Biochemist: The target is the AP complex subunit sigma from Oomycota, or possibly one domain of it.

Target sequence: MIESILLVSRQGKTRLAKWYLNASIKEKTRMIRDITSLVLSRPHKQCNFIEFKEKKIVYKRYASLYFIACISKDENELITLEAIHLFVEVLDRYFGNVCELDIIFNFHKVQAARSF

Starting antibody Fv: VH: EVQLVESGGGLVQPGGSLRLSCAASGFTVSDNEMNWVRQAPGKGLEWVGEIRNKYHGGTTHYAESVKGRFTISRDDSKNSLYLQMNSLKTEDTAVYYCARVVFPFTDDYDDDERKAPWGQGTTVTVSS VL: DIVMTQTPLSLSVTPGQPASISCKSSQSRYRLILPFFLNWVLQKPGQSPQRLIYEASKRDSGVPDRFSGSGSGTDFTLKISRVEAEDVGVYYCMQSVLGLTFGQGTKLEIK

The predicted pose of the binder on its target:
């Protein structure tokens, strides 16, 4: 089961946080900080899977952004990584070929008077 | 106000052709993924096809039941979507709707960005 | 190919009673992302379809809070806590991952 999805820049800025579990804002903020730190600290050639607090973290970098899924212990990491690829493919259908920082969620909300 | 209005339906014989129009207001058609959906009398909703937004070249995809016979296009100057239907069959008899697909993760956007309007539909009857 | 299977296909409910509609996807490949693209659509008699629920559980503007969506993976549920006369119509689940795919529809009627 996916418990959360994070989209984080290389500099550690959170672009998206989507939660599928009940948690307080304080807990969510702590989890974002801890997971972001873990993922961004890893060398480029490291495995895309991390064990974290009885959970698993699956991540993949796409250009300037990290797609991070926090999954339950019994969820399959490889299927989750494929799901990240599929998610990026589906997201790409809805955004233009502008800067990759802007293709997902934060392309200048003024210009995003277009429905994306 | 975000709206879609379909037109161009009518009675046509098998093998004939018909062109449906969908006029949009309150949003830009070319910025959106637009779809045609149909509903045969007494039946459920069936996807007909899509046209992707201009950032993906306006590419089109179709349900297998209409591929090769139907063509989706748009006219950006008229903010309108079209469905050209050729080689019509009695099975194509339906109410035809156009619809905008709204991308997820729009919770932080205003209500107009989240709206997923359907038009009122236009009726196509294919009978001899 | 994605098939969306609804159960039941027909419901007859006494006003004020709850109703529940199930929707299942045939494609486990998309189970991790499908909740983002899962919608519930209502077609009232003589009207065009209207979206009620998006992202599996989020109500559209103006939709009463007696409507709730839930589910994850491939299994989704629409619940109406207290059915009213205005709720009659056909309810469709719909996915928008690759084109649009609709369930068969569930006709809700008042007893």
């Amino acid at each position: 089961m996916i418990e959360s999805i994070l989209l984080v820049s290389r500099q550690g800025k959170t672009r998206l946080a989507k939660w599928y579990l009940n948690a307080s804002i304080k807990e969510k903020t702590r989890m974002i900080r801890d997971i972001t730190s873990l993922v961004l600290s890893r060398p480029h050639k490291q495995c895309n899977f991390i064990e974290f607090k009885e959970k698993k973290i699956v991540y993949k970098r796409y250009a300037s952004l990290y797609f991070i899924a926090c999954i339950s212990k019994d969820e399959n990491e490889l299927i989750t990584l494929e799901a990240i690829h599929l998610f990026v493919e589906v997201l790409d259908r809805y955004f233009g070929n502008v800067c990759e920082l802007d293709i997902i969620f934060n392309f200048h909300k003024v210009q995003a008077a277009r429905s994306f | 106000e975000v709206q879609l209005v379909e037109s161009g339906g009518g009675l046509v014989q098998p093998g004939g052709s018909l062109r449906l129009s969908c006029a949009a207001s309150g949003f830009t058609v070319s910025d959106n993924e637009m779809n045609w959906v149909r509903q045969a009398p007494g039946k459920g909703l069936e996807w007909v096809g899509e046209i992707r937004n201009k950032y993906h070249g306006g590419t089109t995809h179709y349900a297998e039941s209409v591929k090769g016979r139907f063509t989706i296009s748009r006219d950006d100057s008229k903010n309108s979507l079209y469905l050209q239907m050729n080689s019509l069959k009695t099975e194509d008899t339906a109410v035809y709707y156009c619809a905008r697909v709204v991308f997820p993760f729009t919770d932080d956007y205003d209500d107009d960005e989240r709206k997923a309007p359907w038009g009122q539909g236009t009726t196509v009857t294919v009978s001899s | 190919d994605i098939v969306m299977t609804q159960t039941p296909l027909s419901l007859s409910v006494t006003p004020g009673q709850p109703a529940s509609i199930s929707c299942k996807s045939s494609q486990s490949r998309y189970r991790l992302i499908l909740p983002f693209f899962l919608n519930w659509v209502l077609q009232k008699p003589g009207q065009s379809p209207q979206r009620l629920i998006y992202e599996a559980s989020k109500r559209d503007s103006g939709v009463p809070d007696r409507f709730s969506g839930s589910g994850s993976g491939t299994d989704f549920t629409l619940k109406i806590s207290r059915v009213e006369a205005e709720d009659v119509g056909v309810y469709y689940c719909m996915q928008s991952v690759l084109g649009l795919t609709f369930g068969q529809g569930t006709k809700l009627e008042i007893k």

Structural biologist: Every structure and effect here is a computed prediction, and none has been confirmed by experiment.

Biochemist: I'll number sequentially along each chain, prefixing the binder's heavy and light chains with H: and L: and leaving target residues bare. How would you classify H to M at position H:56 with L to F at position L:32: enhancing, neutral or detrimental?

Structural biologist: Detrimental to predicted affinity, so the start remains the running best. H:H56 hydrogen-bonds to the backbone of R93 and F95, while L:L32 rests against I2, T80 and A83. Methionine cannot replace those bonds, and phenylalanine may be too bulky, but the variant has no reliable pose to support either explanation.

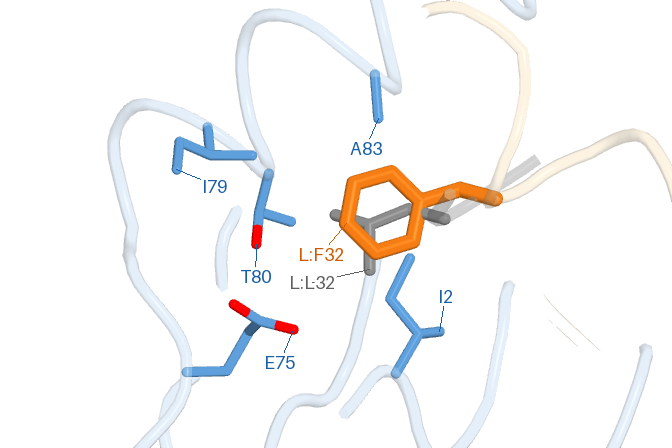
L to F at position L:32 near I2, T80 and A83, with the old side chain gray, the new one orange and target residues blue. In every panel, a dashed line is a polar contact in that particular model; the discussion ignores those that don't recur across predictions.

Biochemist: Tag R to H at position H:52 as better, worse or a tie.

Structural biologist: A predicted tie, so arginine stays. H:R52 lies against R93, putting two positive charges close together. Histidine contacts R93 and Y94, and H:H61 also reaches R93. Any relief from repulsion seems to bring no net benefit.

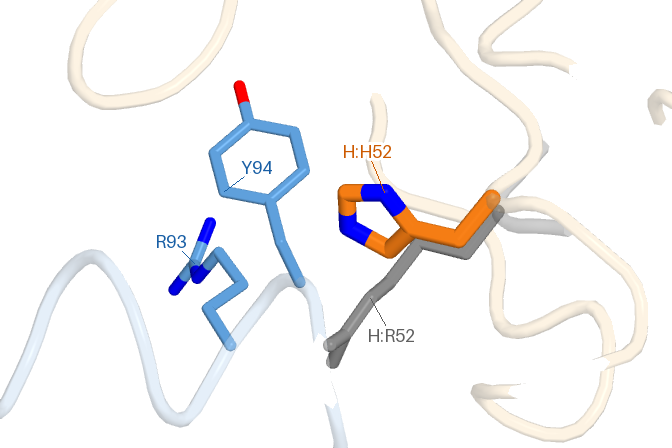
R to H at position H:52 beside R93 and Y94, with the old binder overlaid on the new pose.

Biochemist: How does binding shift, if at all, with N to M at position H:32 and I to V at position L:33?

Structural biologist: It shows no clear shift in the prediction, and neither mutation is kept. H:N32 has no stable target contact, whereas L:I33 meets the hydrophobic A83, L86 and F87. Valine might preserve enough of that packing, though its placement is uncertain.

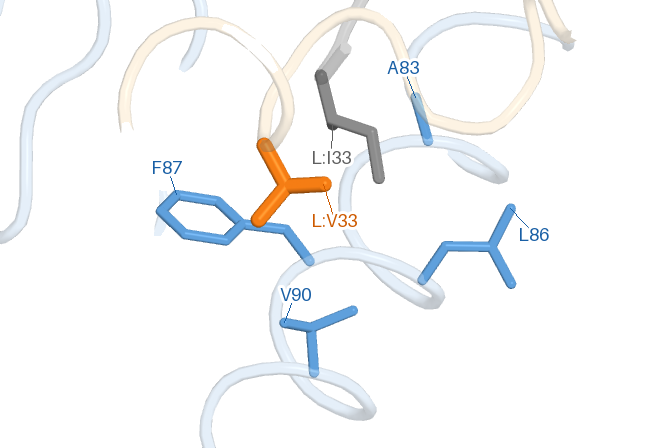
I to V at position L:33 near A83, L86, F87 and V90.

Biochemist: Should I worry that D to E at position H:31 with R to T at position L:31 might wreck binding?

Structural biologist: Binding is predicted to worsen, so both are dropped. H:D31 sits against R114, and L:R31 forms a salt bridge with E75. Glutamate preserves the negative charge, while threonine removes the positive one. Losing the bridge is a plausible cause, but the mutations come together and the new pose is unreliable.

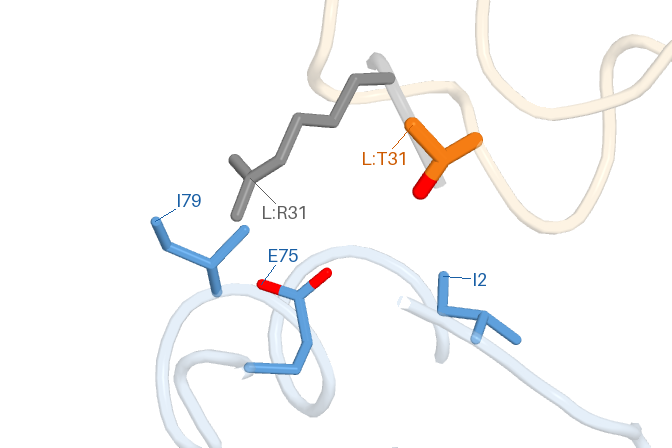
R to T at position L:31 near I2, E75 and I79.

Biochemist: How would you classify E to L at position H:33 with E to S at position H:113?

Structural biologist: Strongly enhancing in the prediction, and this becomes the running best. In CDR-H1, H:E33 touches and hydrogen-bonds to Y94. Leucine keeps the packing without placing a charge against the ring, which may suit it better. In CDR-H3, H:E113 only grazes the target, and serine finds no stable contact.

The pose also moves: L:S96 hydrogen-bonds to Y94, H:F103 reaches F87 and H:D107 forms a salt bridge with K18, while L:F36 leaves K18. This step alone cannot divide the credit.

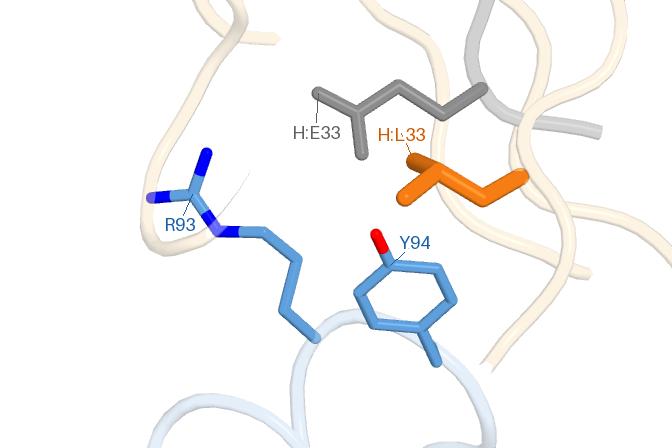
E to L at position H:33 beside R93 and Y94.

Biochemist: Better, worse or a tie for L to R at position L:98?

Structural biologist: A computed tie, so leucine stays. Both side chains only brush R93 from CDR-L3, suggesting a peripheral position. Elsewhere, L:S96 trades a backbone hydrogen bond to Y94 for one to R93, and L:I33 loses contact with F87.

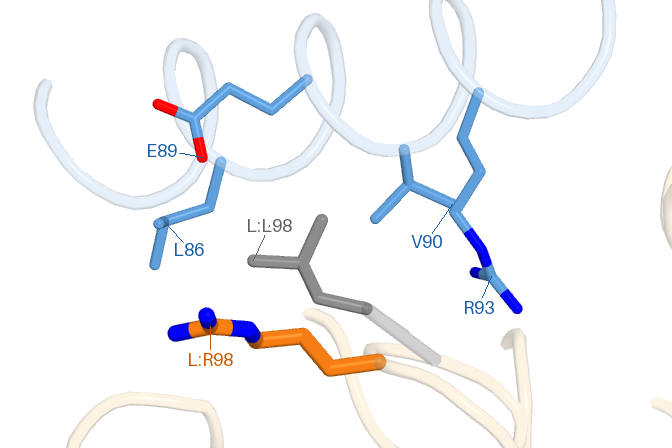
L to R at position L:98 near L86, E89, V90 and R93.

Biochemist: Can you tell me how binding shifts with F to V at position H:103 and F to L at position H:105?

Structural biologist: It is predicted to shift upward, and both CDR-H3 mutations enter the running best. H:F103 contacts F87, V90, L91, Y94 and F95, of which valine retains only Y94. H:F105 contacts L16, K18 and F87, whereas leucine meets F95 and the target's own F105. L:F36 regains K18 as H:D107 loses its salt bridge. The contacts don't readily explain the gain, though two nearby rings may have crowded the loop.

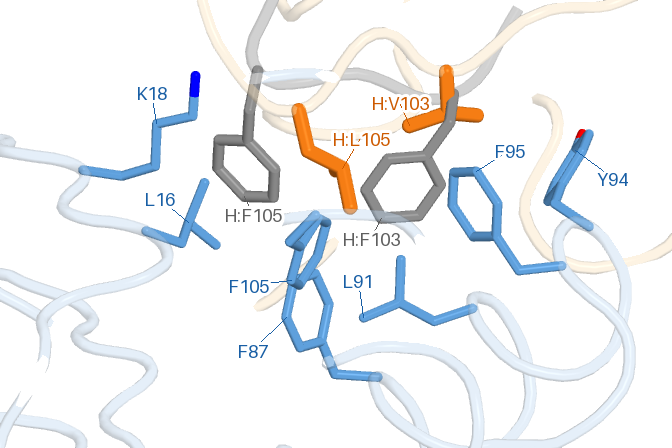
F to V at position H:103 and F to L at position H:105 among L16, K18, F87, Y94 and F95.

Biochemist: I'm worried that F to W at position L:37 with G to S at position L:99 might hurt binding. Should I be?

Structural biologist: No, predicted binding is about the same, and neither is kept. L:F37 lies on F87 and V90, and the larger tryptophan adds L91 and Y94. Position L:99 skims R93 either way, while the L:L98 backbone gains a hydrogen bond to it. Extra contacts need not make a better design.

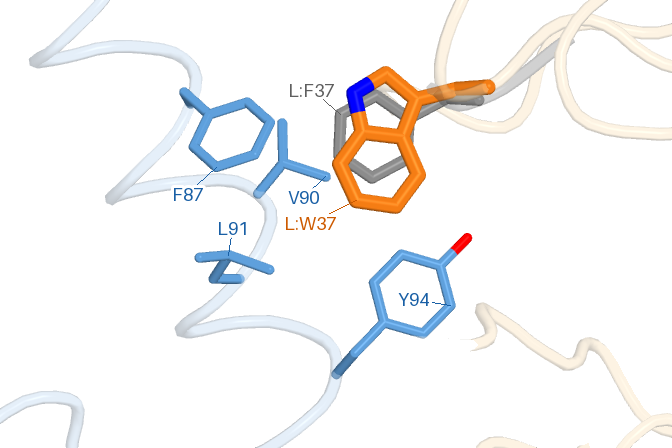
F to W at position L:37 beside F87, V90, L91 and Y94.

Biochemist: Is V to F at position H:103 enhancing, neutral or detrimental?

Structural biologist: Enhancing, as modelled, so it joins the running best. Valine touches only Y94, while the restored ring spans K18, F87, L91, Y94 and F95, probably filling this largely hydrophobic patch better. The pose adjusts: H:L105 makes a backbone-to-backbone hydrogen bond with A17, H:D107 forms a salt bridge with K28, and L:F36 reaches I2. The earlier paired gain therefore seems to come from leucine at H:105.

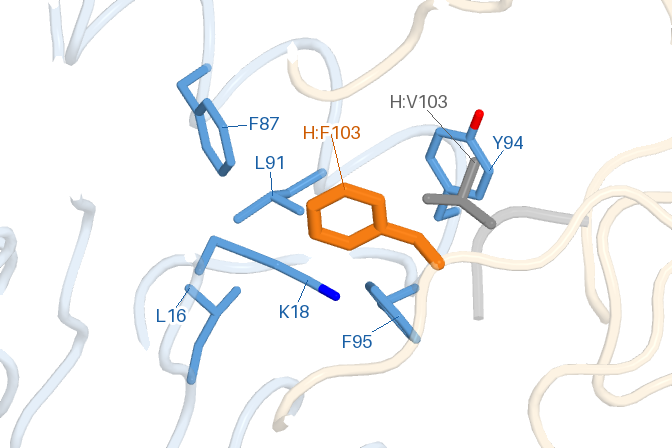
V to F at position H:103 among K18, F87, L91, Y94 and F95.

Biochemist: Which tag fits Y to W at position H:55: better, worse or tie?

Structural biologist: Tie, by prediction, so tyrosine stays. In the running best, this CDR-H2 residue only grazes F95 and G96. Tryptophan reaches I104, but L:S96 loses its backbone hydrogen bond to R93, and the two effects may cancel.

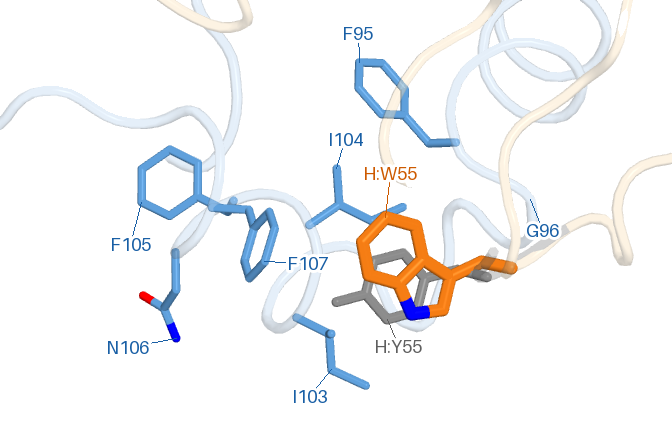
Y to W at position H:55 near F95, G96 and I104.

Biochemist: Does binding shift with Y to I at position H:55?

Structural biologist: Predicted binding hardly moves, and the mutation is set aside. Isoleucine settles against G96 and N97, replacing tyrosine's glancing contacts. A glycine and a polar side chain probably offer it little hydrophobic surface.

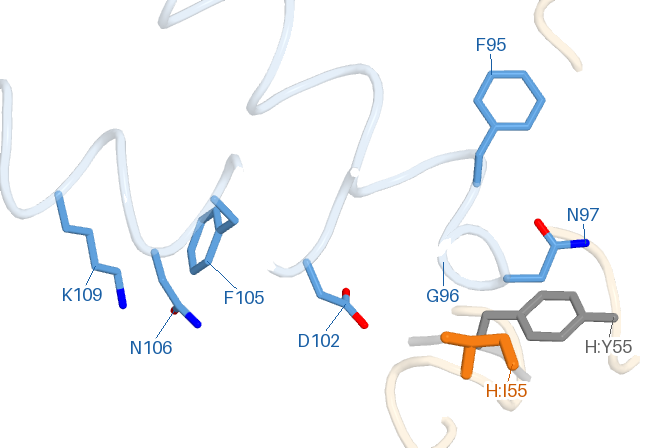
Y to I at position H:55 near F95, G96 and N97.

Biochemist: Should I be concerned about H to D at position H:56 with S to E at position H:113?

Structural biologist: No, they seem to leave modelled binding alone, and neither carries forward. H:H56 now hydrogen-bonds to D92 and touches G96, while aspartate keeps only G96. H:S113 brushes R114, and glutamate has no stable partner. The D92 bond appears dispensable here. The tie also hints that H:L33 mattered more than H:S113 when they arrived together.

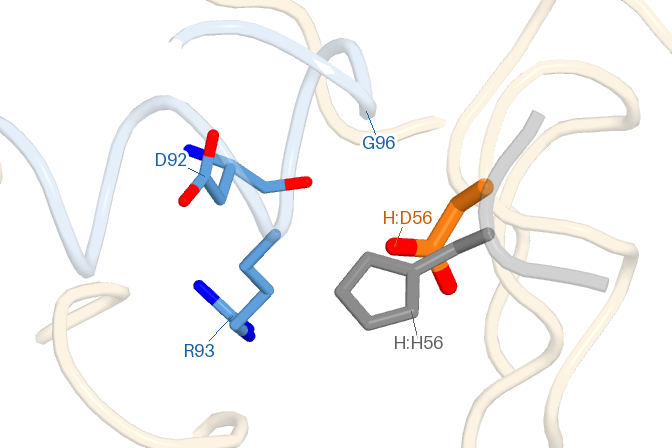
H to D at position H:56 near D92, R93 and G96.

Biochemist: Classify D to L at position H:107 with F to Y at position L:37.

Structural biologist: Strongly detrimental to predicted affinity, so both are rejected. Leucine loses the H:D107 salt bridge with K28 and finds no stable replacement. L:Y37 keeps V90 and Y94 but loses F87, perhaps because its hydroxyl suits that hydrophobic surface poorly. As the pose shifts, H:H56 gains R93, but H:F103 loses K18 and F87, and the H:P104 backbone loses its hydrogen bond to K18. Either mutation, or both, could be responsible.

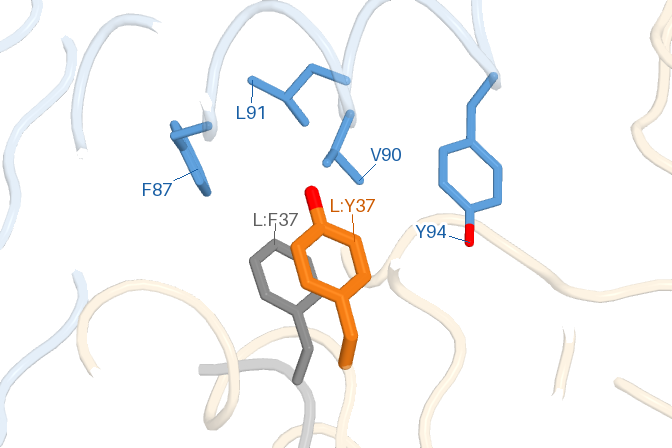
F to Y at position L:37 near F87, V90, L91 and Y94.

Biochemist: Would you tag Y to L at position H:55 better, worse or a tie?

Structural biologist: A predicted tie, leaving the running best unchanged. Leucine makes no lasting contact where tyrosine skimmed F95 and G96. With tryptophan and isoleucine also tying, this position seems to contribute little in this pose.

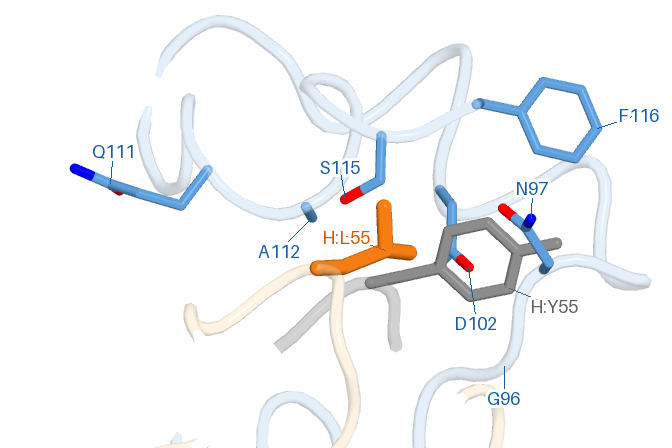
Y to L at position H:55, shown with G96, N97 and D102.

Biochemist: What shift, if any, comes with R to L at position L:29 and E to R at position L:55?

Structural biologist: Predicted binding shifts sharply downward, and neither is kept. L:R29 rests on L86, which leucine scarcely reaches. In CDR-L2, L:E55 forms a salt bridge with K18, whereas arginine offers a backbone hydrogen bond and a like charge. The pose moves, H:F103 and H:P104 lose K18, and H:N53 loses its hydrogen bond to the Y94 backbone. The charge reversal is a likely contributor, though it isn't isolated.

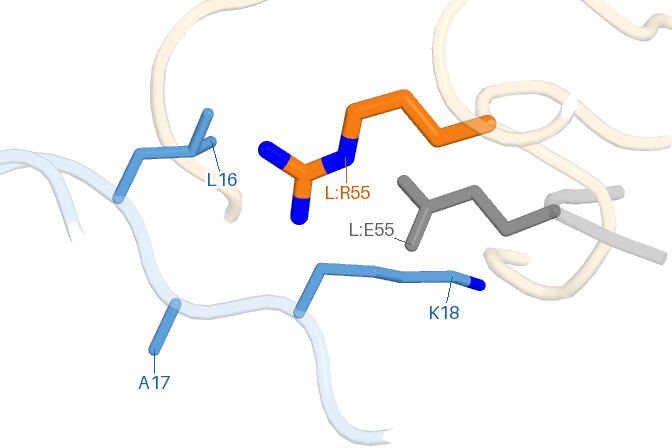
E to R at position L:55 beside L16, A17 and K18.

Biochemist: Is there reason to worry about S to E at position H:113 with P to F at position L:35?

Structural biologist: Yes, binding is expected to weaken, so both are dropped. H:E113 grazes H108 as well as the R114 that serine brushed, and L:F35 meets Y20 just as proline did. H:T106 gains the target's F105, but H:F103 and H:P104 lose K18, and H:L105 loses its bond with A17. Since H:E113 appeared in an earlier tie, replacing the rigid proline may be the problem.

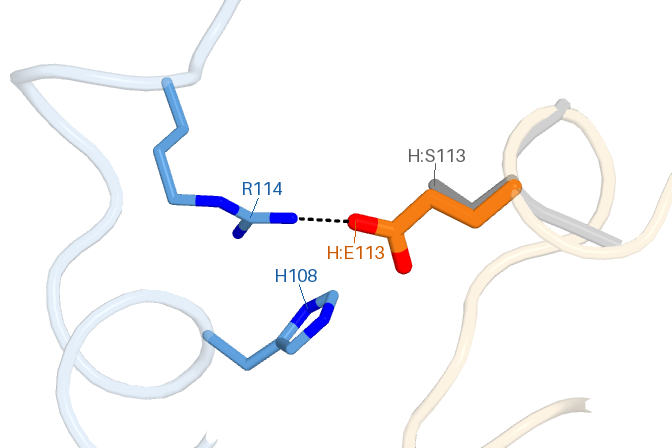
S to E at position H:113 near H108 and R114, with the old binder overlaid on the new pose.

Biochemist: Enhancing, neutral or detrimental for D to S at position H:110?

Structural biologist: Detrimental in the prediction, so aspartate stays. H:D110 only skims R114 and serine has no stable contact, so local contacts explain little. The pose changes, however: H:L105 loses its bond with A17, L:F36 leaves I2, and the framework residue L:G71 loses its backbone hydrogen bond to Y20. Aspartate may help shape CDR-H3 or attract R114 from a distance.

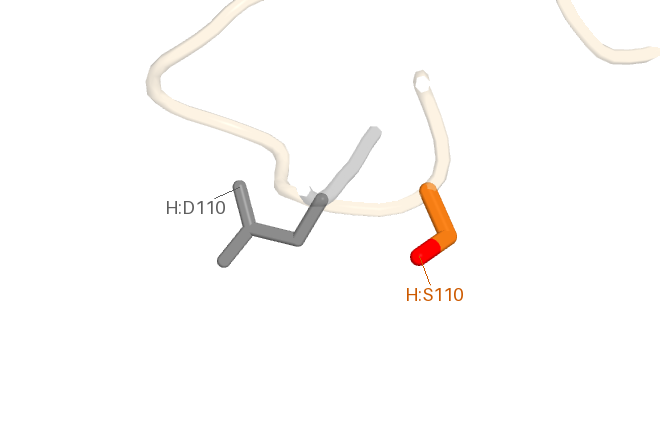
D to S at position H:110, with the old binder overlaid on the new pose and no target residue close enough to draw.

Biochemist: Which design ranks highest overall?

Structural biologist: The one carrying E to L at position H:33, F to L at position H:105 and E to S at position H:113, with H:F103 restored. Its predicted binding is far better than the start's, and its interface is modelled with moderate confidence.

Final sequence: VH: EVQLVESGGGLVQPGGSLRLSCAASGFTVSDNLMNWVRQAPGKGLEWVGEIRNKYHGGTTHYAESVKGRFTISRDDSKNSLYLQMNSLKTEDTAVYYCARVVFPLTDDYDDDSRKAPWGQGTTVTVSS VL: DIVMTQTPLSLSVTPGQPASISCKSSQSRYRLILPFFLNWVLQKPGQSPQRLIYEASKRDSGVPDRFSGSGSGTDFTLKISRVEAEDVGVYYCMQSVLGLTFGQGTKLEIK

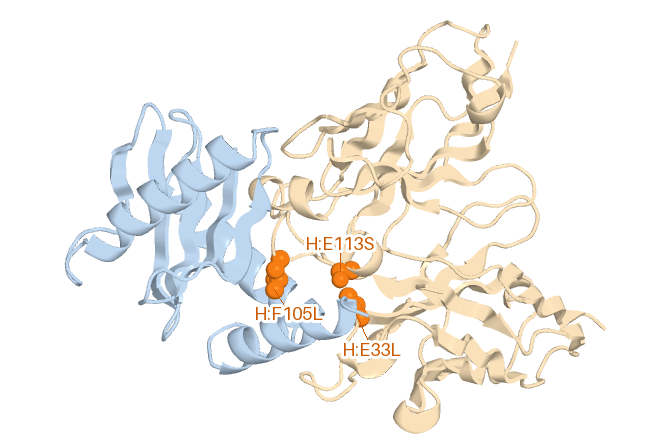
The whole final complex, with the target pale blue, the binder pale orange and side chains that differ from the start as orange spheres.

Biochemist: What does this target want from a binder?

Structural biologist: The predictions favor hydrophobic coverage of the helical surface bearing F87, V90, L91, Y94 and F95. That means phenylalanine at H:103, the smaller leucine at H:105, and probably leucine at H:33 against Y94. CDR-L1 extends the coverage through L:L32, L:I33, L:F36 and L:F37.

Around that core, they favor complementary charges: L:E55 with K18, H:D107 with K28 and L:R31 with E75, although each is only altered alongside another mutation. They also favor keeping H:D110 and the CDR-H3 backbone bonds to A17 and K18, which several poorer variants disrupt.

The substitutions at H:52, H:55 and L:98 offer little. With the caution that paired mutations require, the predictions argue against removing those salt bridges, placing a positive charge at L:55, adding a hydroxyl at L:37 or replacing L:P35 with a bulky ring.